Scientist: The target is a DUF2158 domain-containing protein from Methylobacteriaceae: MKSPGYTVEEVAAGQFVVRVGSEVAGYISEDGEHPGIWVNEDPNGRLMGRSATREQGAEFLAAWFGAKDET

The starting nanobody, numbered sequentially along its chain, is: EVQLVESGGGLVQPGRSLTLSCAASGFSVSSYIMGWYRQAPGKQRELVAAIHGEQTGYADSVKGRFTISRDNAKNSIYLQMNSLRPEDTALYYCALIALVYPGGIQVFRIYWGQGTQVTVSS

Backbone model:
Amino acid sequence: MKSPGYTVEEVAAGQFVVRVGSEVAGYISEDGEHPGIWVNEDPNGRLMGRSATREQGAEFLAAWFGAKDET
Amino acid sequence: EVQLVESGGGLVQPGRSLTLSCAASGFSVSSYIMGWYRQAPGKQRELVAAIHGEQTGYADSVKGRFTISRDNAKNSIYLQMNSLRPEDTALYYCALIALVYPGGIQVFRIYWGQGTQVTVSS
Repeated sequence: MKSPGYTVEEVAAGQFVVRVGSEVAGYISEDGEHPGIWVNEDPNGRLMGRSATREQGAEFLAAWFGAKDET
Repeated sequence: EVQLVESGGGLVQPGRSLTLSCAASGFSVSSYIMGWYRQAPGKQRELVAAIHGEQTGYADSVKGRFTISRDNAKNSIYLQMNSLRPEDTALYYCALIALVYPGGIQVFRIYWGQGTQVTVSS
């Protein structure tokens, strides 16, 4: 399988958008009650889980989004 | 060397349950994104579930019925399939979904097992 990588862009303070190509794969924000824990959501705002780093969250969102389109 | 060995497939009646297992070697399942794909006859292979740490994802067609889980001590992942339907009939593959950097470019690579057949017969 060949999936493109992803990008992470801060679109507001502490709020990040993960993209695969030009498509939004999801959103990442820091948990306000648990600093250092990241809340990861799909493009519809549904919780996908929490991660110990922003990078782990971005990788999962991108993998889930990109892998769904693989043939 | 990465190896993924699926087991637990079989013939079941609609509405029943089945648990698929995947034993991994050559890497730790706790360190990577792991998933289950399925391929029905005449259809493209589709991702049905994935897990990494506390993160999980499910295809809409299986959400609420299937649960992916991980056992780090056994270096294995599982797919619990409840309320099985004839349309769940497929070859199910365990997968390692790896982010790699050939030539400095981010690319996801998927490593597959041999698959285990699930047949749901009405």

Colleague: The structures and binding changes all come from computational prediction, not measurement.

Scientist: The first design swaps the binder's Ile51 to Trp in CDR2. The isoleucine only grazes the target's Phe60. What happens?

Colleague: The swap is computed to be strongly unfavorable. No reliable bound arrangement emerges, so contacts can't explain it. Possibly the bulky ring disturbs CDR2.

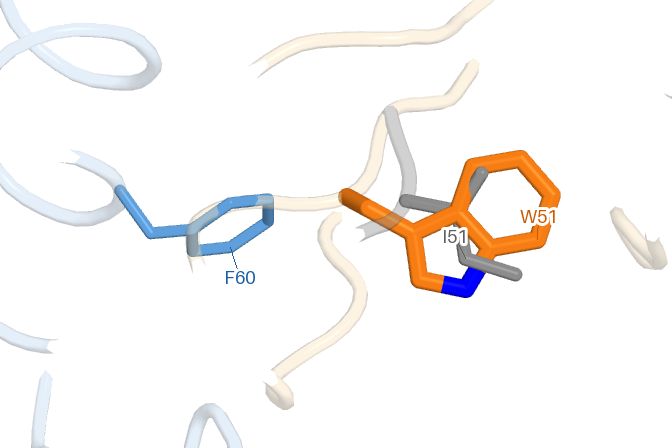
Ile51 to Trp is overlaid on the earlier pose, with the old side chain gray, the new one orange and target Phe60 blue. These views use one predicted model apiece and draw its polar contacts as dashes; the discussion ignores those that don't recur across predictions.

Scientist: What about Leu99 to Asn in CDR3, where the leucine rests against the target's Glu59?

Colleague: That is also computed to be strongly unfavorable, and the binder's placement is uncertain. A polar amide may be a poor substitute for leucine's nonpolar surface.

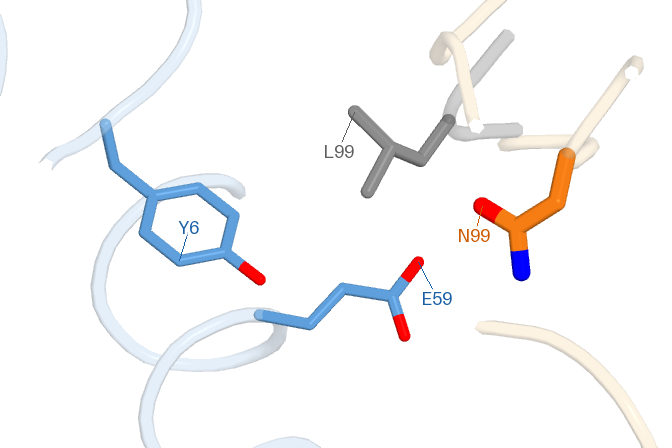
Leu99 to Asn is overlaid on the earlier pose, beside target Tyr6 and Glu59.

Scientist: In CDR2, Gln55 hydrogen-bonds to the target's Asn40 and touches Gly49 and Phe60. How does Gln55 to Met fare?

Colleague: It is computed to be favorable, and this becomes the working design. Methionine gives up the hydrogen bond but nestles among the target's Asn40, Met48, Gly49, Ser51, Gly57 and Phe60. A flexible, nonpolar chain probably fills the space over those glycines better.

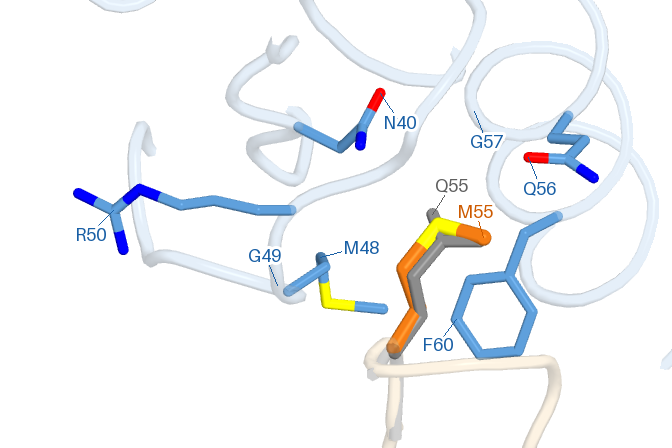
Gln55 to Met is shown with target residues including Asn40, Met48, Gly49 and Phe60.

Scientist: And Met55 to Asp, in that same niche?

Colleague: The computed effect is highly unfavorable, with no dependable pose. Aspartate is shorter and charged, so burying it beside the target's Phe60 would likely be costly. Methionine stays.

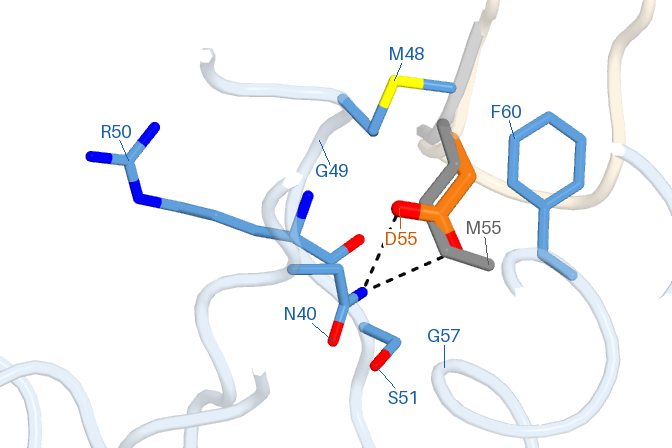
Met55 to Asp is shown with target residues including Asn40, Met48, Arg50 and Phe60.

Scientist: In CDR3, Phe108 lies against Ala62 and Ala63 of the target's helix. What does Phe108 to Leu do?

Colleague: This swap is computed to be favorable and joins the working design. Leucine meets the target's Ala63, Gly66 and Ala67, and may fit those small residues more snugly. Binder Arg45 and Ile97 gain contacts with target Thr71 and Ala67, respectively, although Met55 loses target Asn40 and Gln106 loses its backbone-to-backbone hydrogen bond with target Gly5.

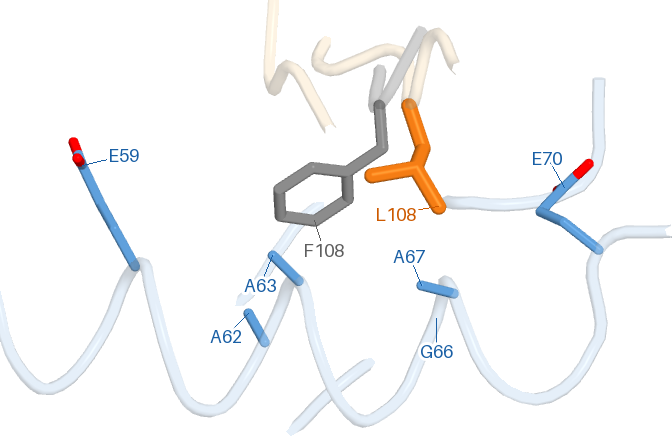
Phe108 to Leu is shown with target residues including Ala62, Ala63, Gly66 and Ala67.

Scientist: Leu99 now touches the target's Glu59 and Ala63. What about Leu99 to Phe?

Colleague: The computed change is favorable, so it is carried forward with Met55 and Leu108. The ring keeps both contacts and adds the target's Tyr6 and Ala62, which suggests that it helps by bridging the helix and the N-terminal loop. Binder Ile33 picks up target Glu59, while Arg45 lets go of target Thr71.

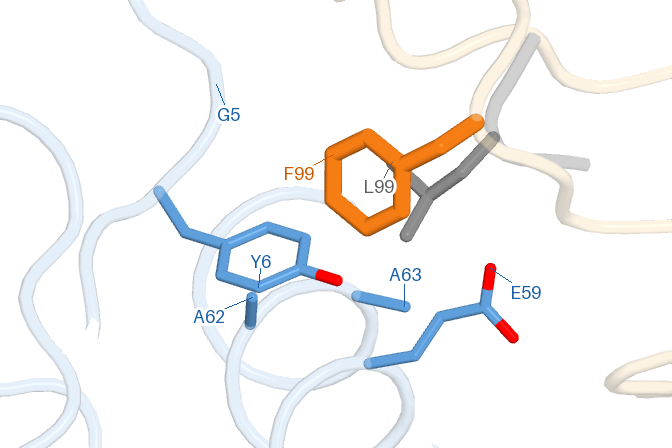
Leu99 to Phe is shown with target Gly5, Tyr6, Glu59, Ala62 and Ala63.

Scientist: Further along CDR3, Ile110 contacts the target's Ala67 and Glu70. Suppose we swap Ile110 to Glu?

Colleague: That is computed to be strongly unfavorable. The glutamate finds no lasting contact, perhaps because the target's Glu70 repels it. The binder shifts, gaining salt bridges to target Arg46 and Asp42 but pulling its Ile33 off target Glu59 and Phe60.

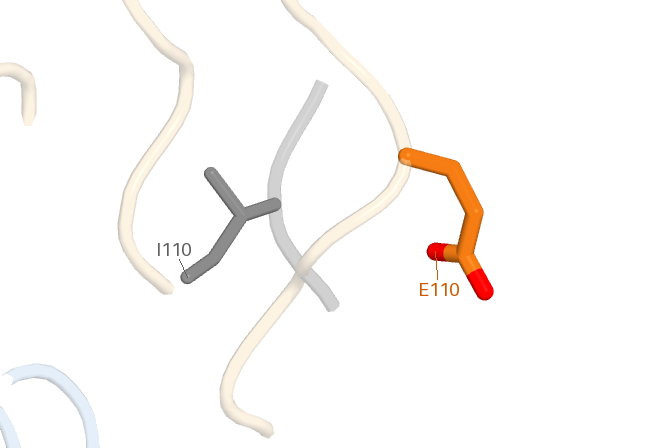
Ile110 to Glu is shown with the old binder overlaid on the new pose.

Scientist: Leu108 sits on the target's Ala63, Gly66 and Ala67. How about Leu108 to Asn?

Colleague: It too is computed to be highly unfavorable. Asparagine makes no consistent contact, and binder Phe99 loses target Tyr6. Since asparagine is close to leucine in shape, polarity is the likely problem.

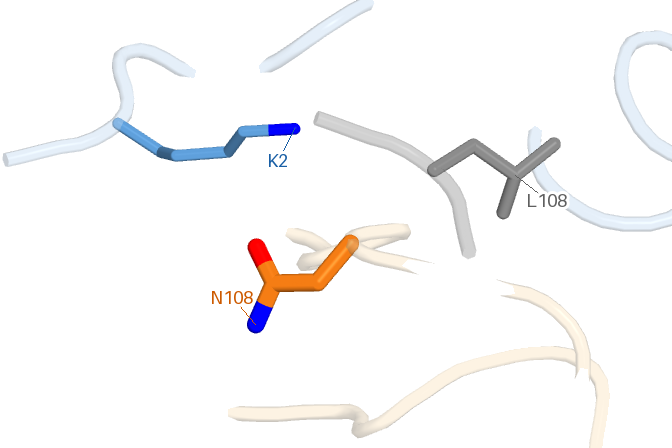
Leu108 to Asn is shown with target Lys2, the old binder overlaid on the new pose.

Scientist: The binder's own Gly57, in CDR2, just brushes the target's Met48, Phe60 and Trp64. What comes of Gly57 to Phe?

Colleague: The computed result is strongly unfavorable. The ring does press against all three, but binder Thr56 loses its backbone hydrogen bond with target Met48. The added bulk probably pries the two backbones apart.

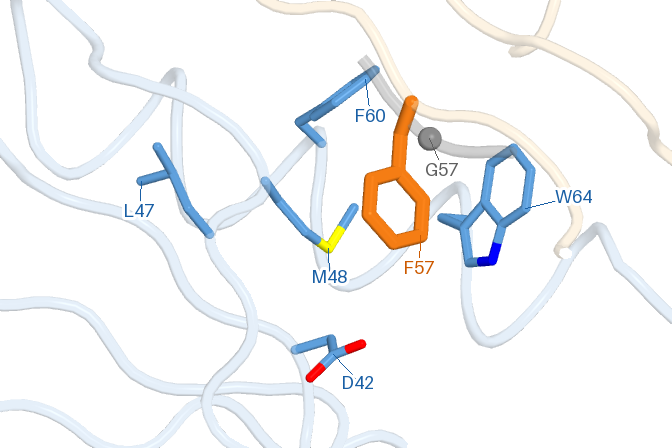
Gly57 to Phe is shown with target residues including Met48, Phe60 and Trp64.

Scientist: Back on the target's Ala63, Gly66 and Ala67 patch, what about Leu108 to Trp?

Colleague: It is computed to be unfavorable. Tryptophan keeps only Gly66, and binder Ile97 and Ile110 both lose target Ala67. The large ring may hold CDR3 away from the helix.

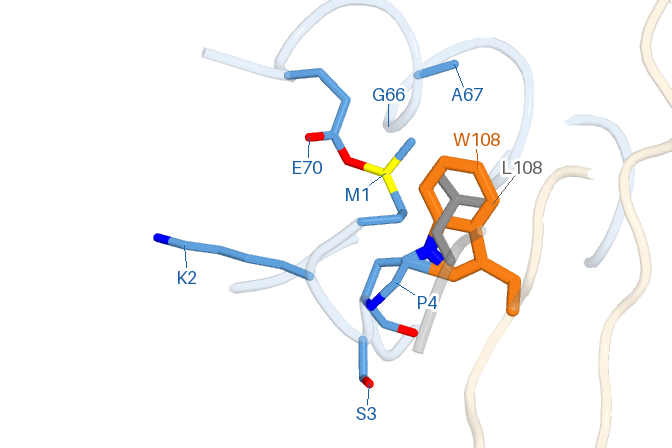
Leu108 to Trp is shown with target residues including Ser3, Gly66, Ala67 and Glu70.

Scientist: And the binder's Gly57 to Met, where glycine skims the target's Met48, Phe60 and Trp64?

Colleague: This design is computed to be strongly unfavorable. Methionine reaches those three and target Leu61, yet the hydrogen bond between binder Thr56 and target Met48 disappears again. Even a flexible side chain seems to obstruct that backbone pairing.

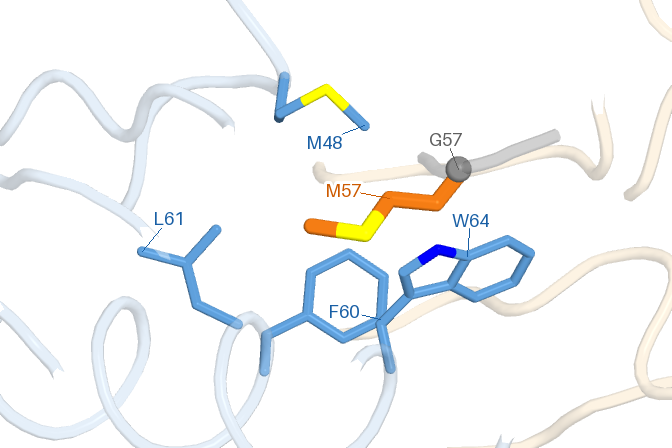
Gly57 to Met is shown with target Met48, Phe60, Leu61 and Trp64.

Scientist: What does Leu108 to Arg do, given leucine's contacts with the target's Ala63, Gly66 and Ala67?

Colleague: Its computed effect is highly unfavorable. Arginine touches Gly66 and forms a salt bridge with target Glu70, but leaves both alanines. The binder's framework Tyr37 also loses its hydrogen bond to the backbone of target Ala67. The charge pair apparently can't repay those losses.

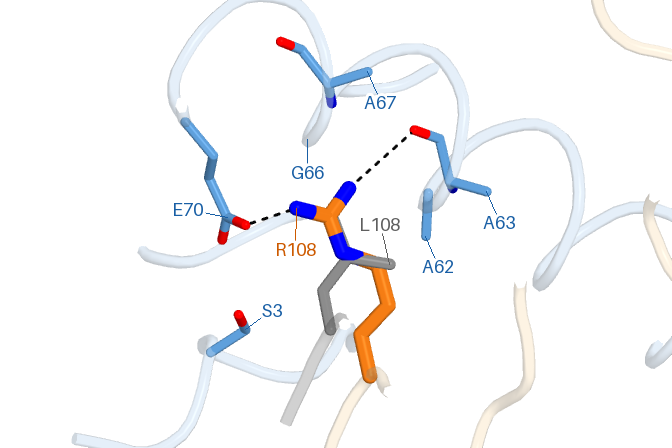
Leu108 to Arg is shown with target residues including Ala63, Gly66, Ala67 and Glu70.

Scientist: Phe99 touches the target's Tyr6, Glu59, Ala62 and Ala63. What about Phe99 to Tyr?

Colleague: That is computed to be about neutral, so the working design keeps phenylalanine. Tyrosine holds the same contacts and adds a hydrogen bond to the backbone of target Ala62. That bond may only offset the cost of taking the hydroxyl out of water.

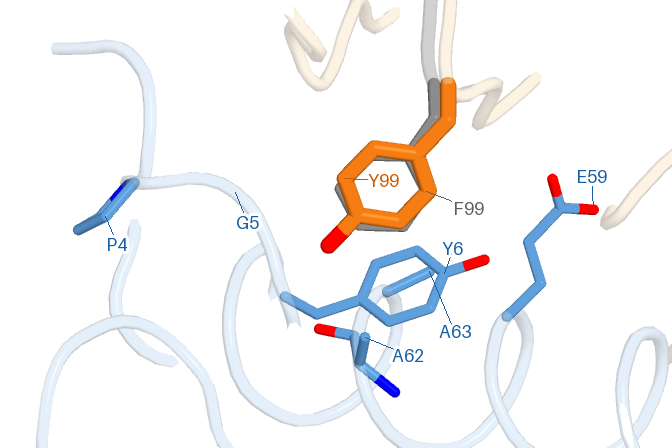
Phe99 to Tyr is shown with target residues including Tyr6, Glu59, Ala62 and Ala63.

Scientist: How does Leu108 to Ile fare in leucine's spot on the target's Ala63, Gly66 and Ala67?

Colleague: The swap is computed to be unfavorable. Isoleucine touches only Gly66, and binder Ile110 loses target Ala67. Size is unchanged, so branching nearer the backbone probably spoils the fit.

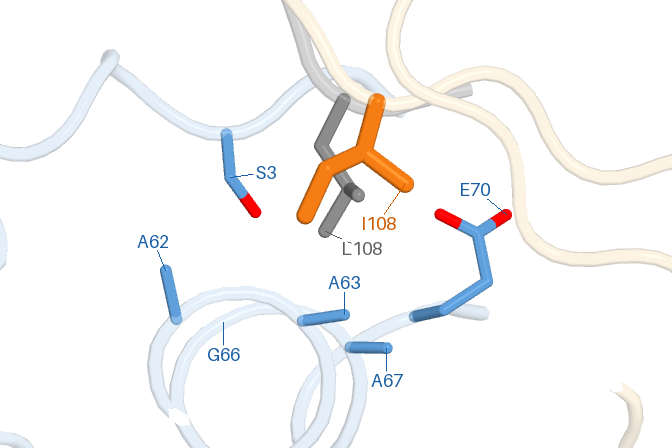
Leu108 to Ile is shown with target residues including Ala62, Ala63, Gly66 and Ala67.

Scientist: Ile97, in CDR3, leans on the target's Ala67. What happens with Ile97 to Asn?

Colleague: It is computed to be strongly unfavorable. Asparagine only grazes target Ala63. Hydrogen bonds appear elsewhere, but binder Ile33, Tyr37 and Leu47 each lose a contact with the helix, suggesting that nonpolar Ile97 helps seat the wider interface.

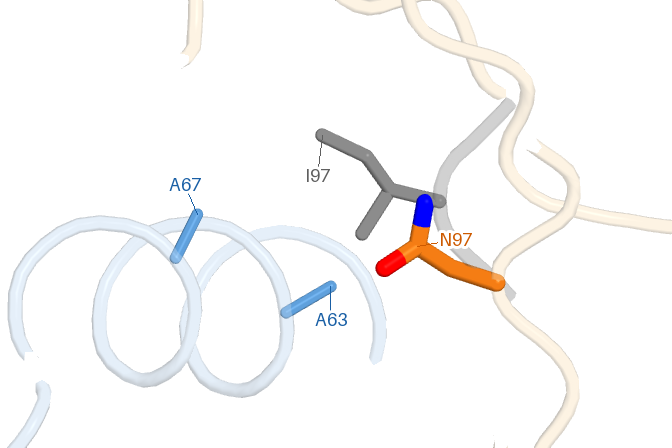
Ile97 to Asn is shown with target Ala63 and Ala67.

Scientist: With Phe99 now present, what about Leu108 to Phe, again starting from contacts with the target's Ala63, Gly66 and Ala67?

Colleague: The reversal is computed to be unfavorable. The ring touches all three plus target Glu70, but binder Ile97 and Ile110 lose target Ala67. Like tryptophan, it may crowd out its neighbors.

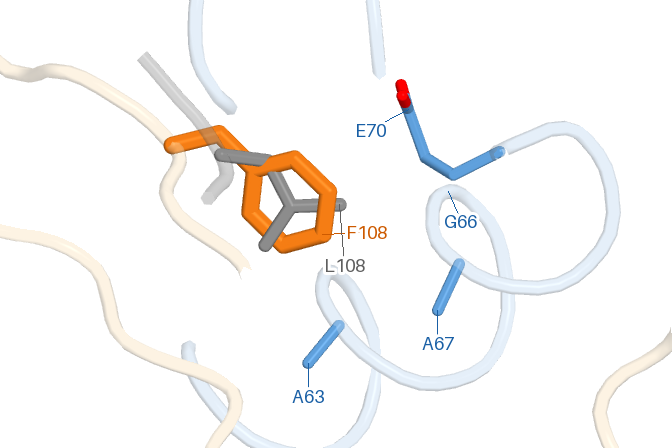
Leu108 to Phe is shown with target Ala63, Gly66, Ala67 and Glu70.

Scientist: Which design comes out best overall?

Colleague: The one combining Gln55 to Met, Phe108 to Leu and Leu99 to Phe, whose binding is computed to be far more favorable than the start's, with a confidently predicted interface: EVQLVESGGGLVQPGRSLTLSCAASGFSVSSYIMGWYRQAPGKQRELVAAIHGEMTGYADSVKGRFTISRDNAKNSIYLQMNSLRPEDTALYYCALIAFVYPGGIQVLRIYWGQGTQVTVSS

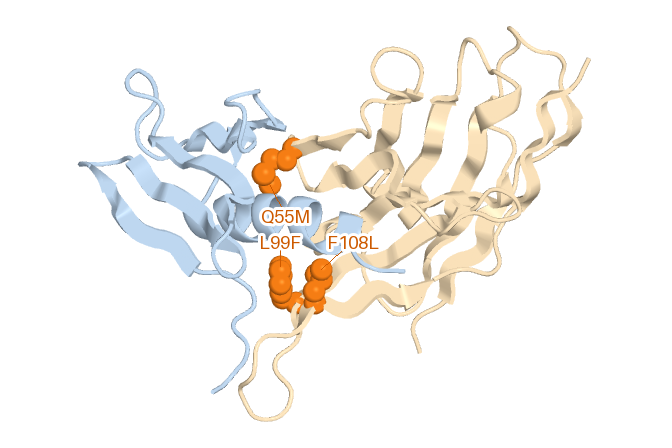
The final complex is shown with the target pale blue, the binder pale orange and the side chains that differ from the start as orange spheres.

Scientist: So what does this target want from a binder?

Colleague: The predictions favor closely fitted nonpolar side chains along the target's helix, from Glu59 to Ala67. On the binder, that means methionine at 55, an aromatic ring at 99 (Phe or Tyr), leucine in particular at 108, and the isoleucines retained at 97 and 110. They also favor keeping Ile51, along with Gly57, which seems to let Thr56 pair with the backbone of target Met48. Binder Ile33, Tyr37, Leu47, Ala50 and His52 meet the helix too, though no swap tests them.

The predictions argue against Asp at 55, Glu at 110, Arg at 108 and Asn at 97, 99 or 108, and against added bulk at 51, 57 or 108. On this surface, an extra contact or salt bridge is not expected to help binding if it unseats the neighboring residues.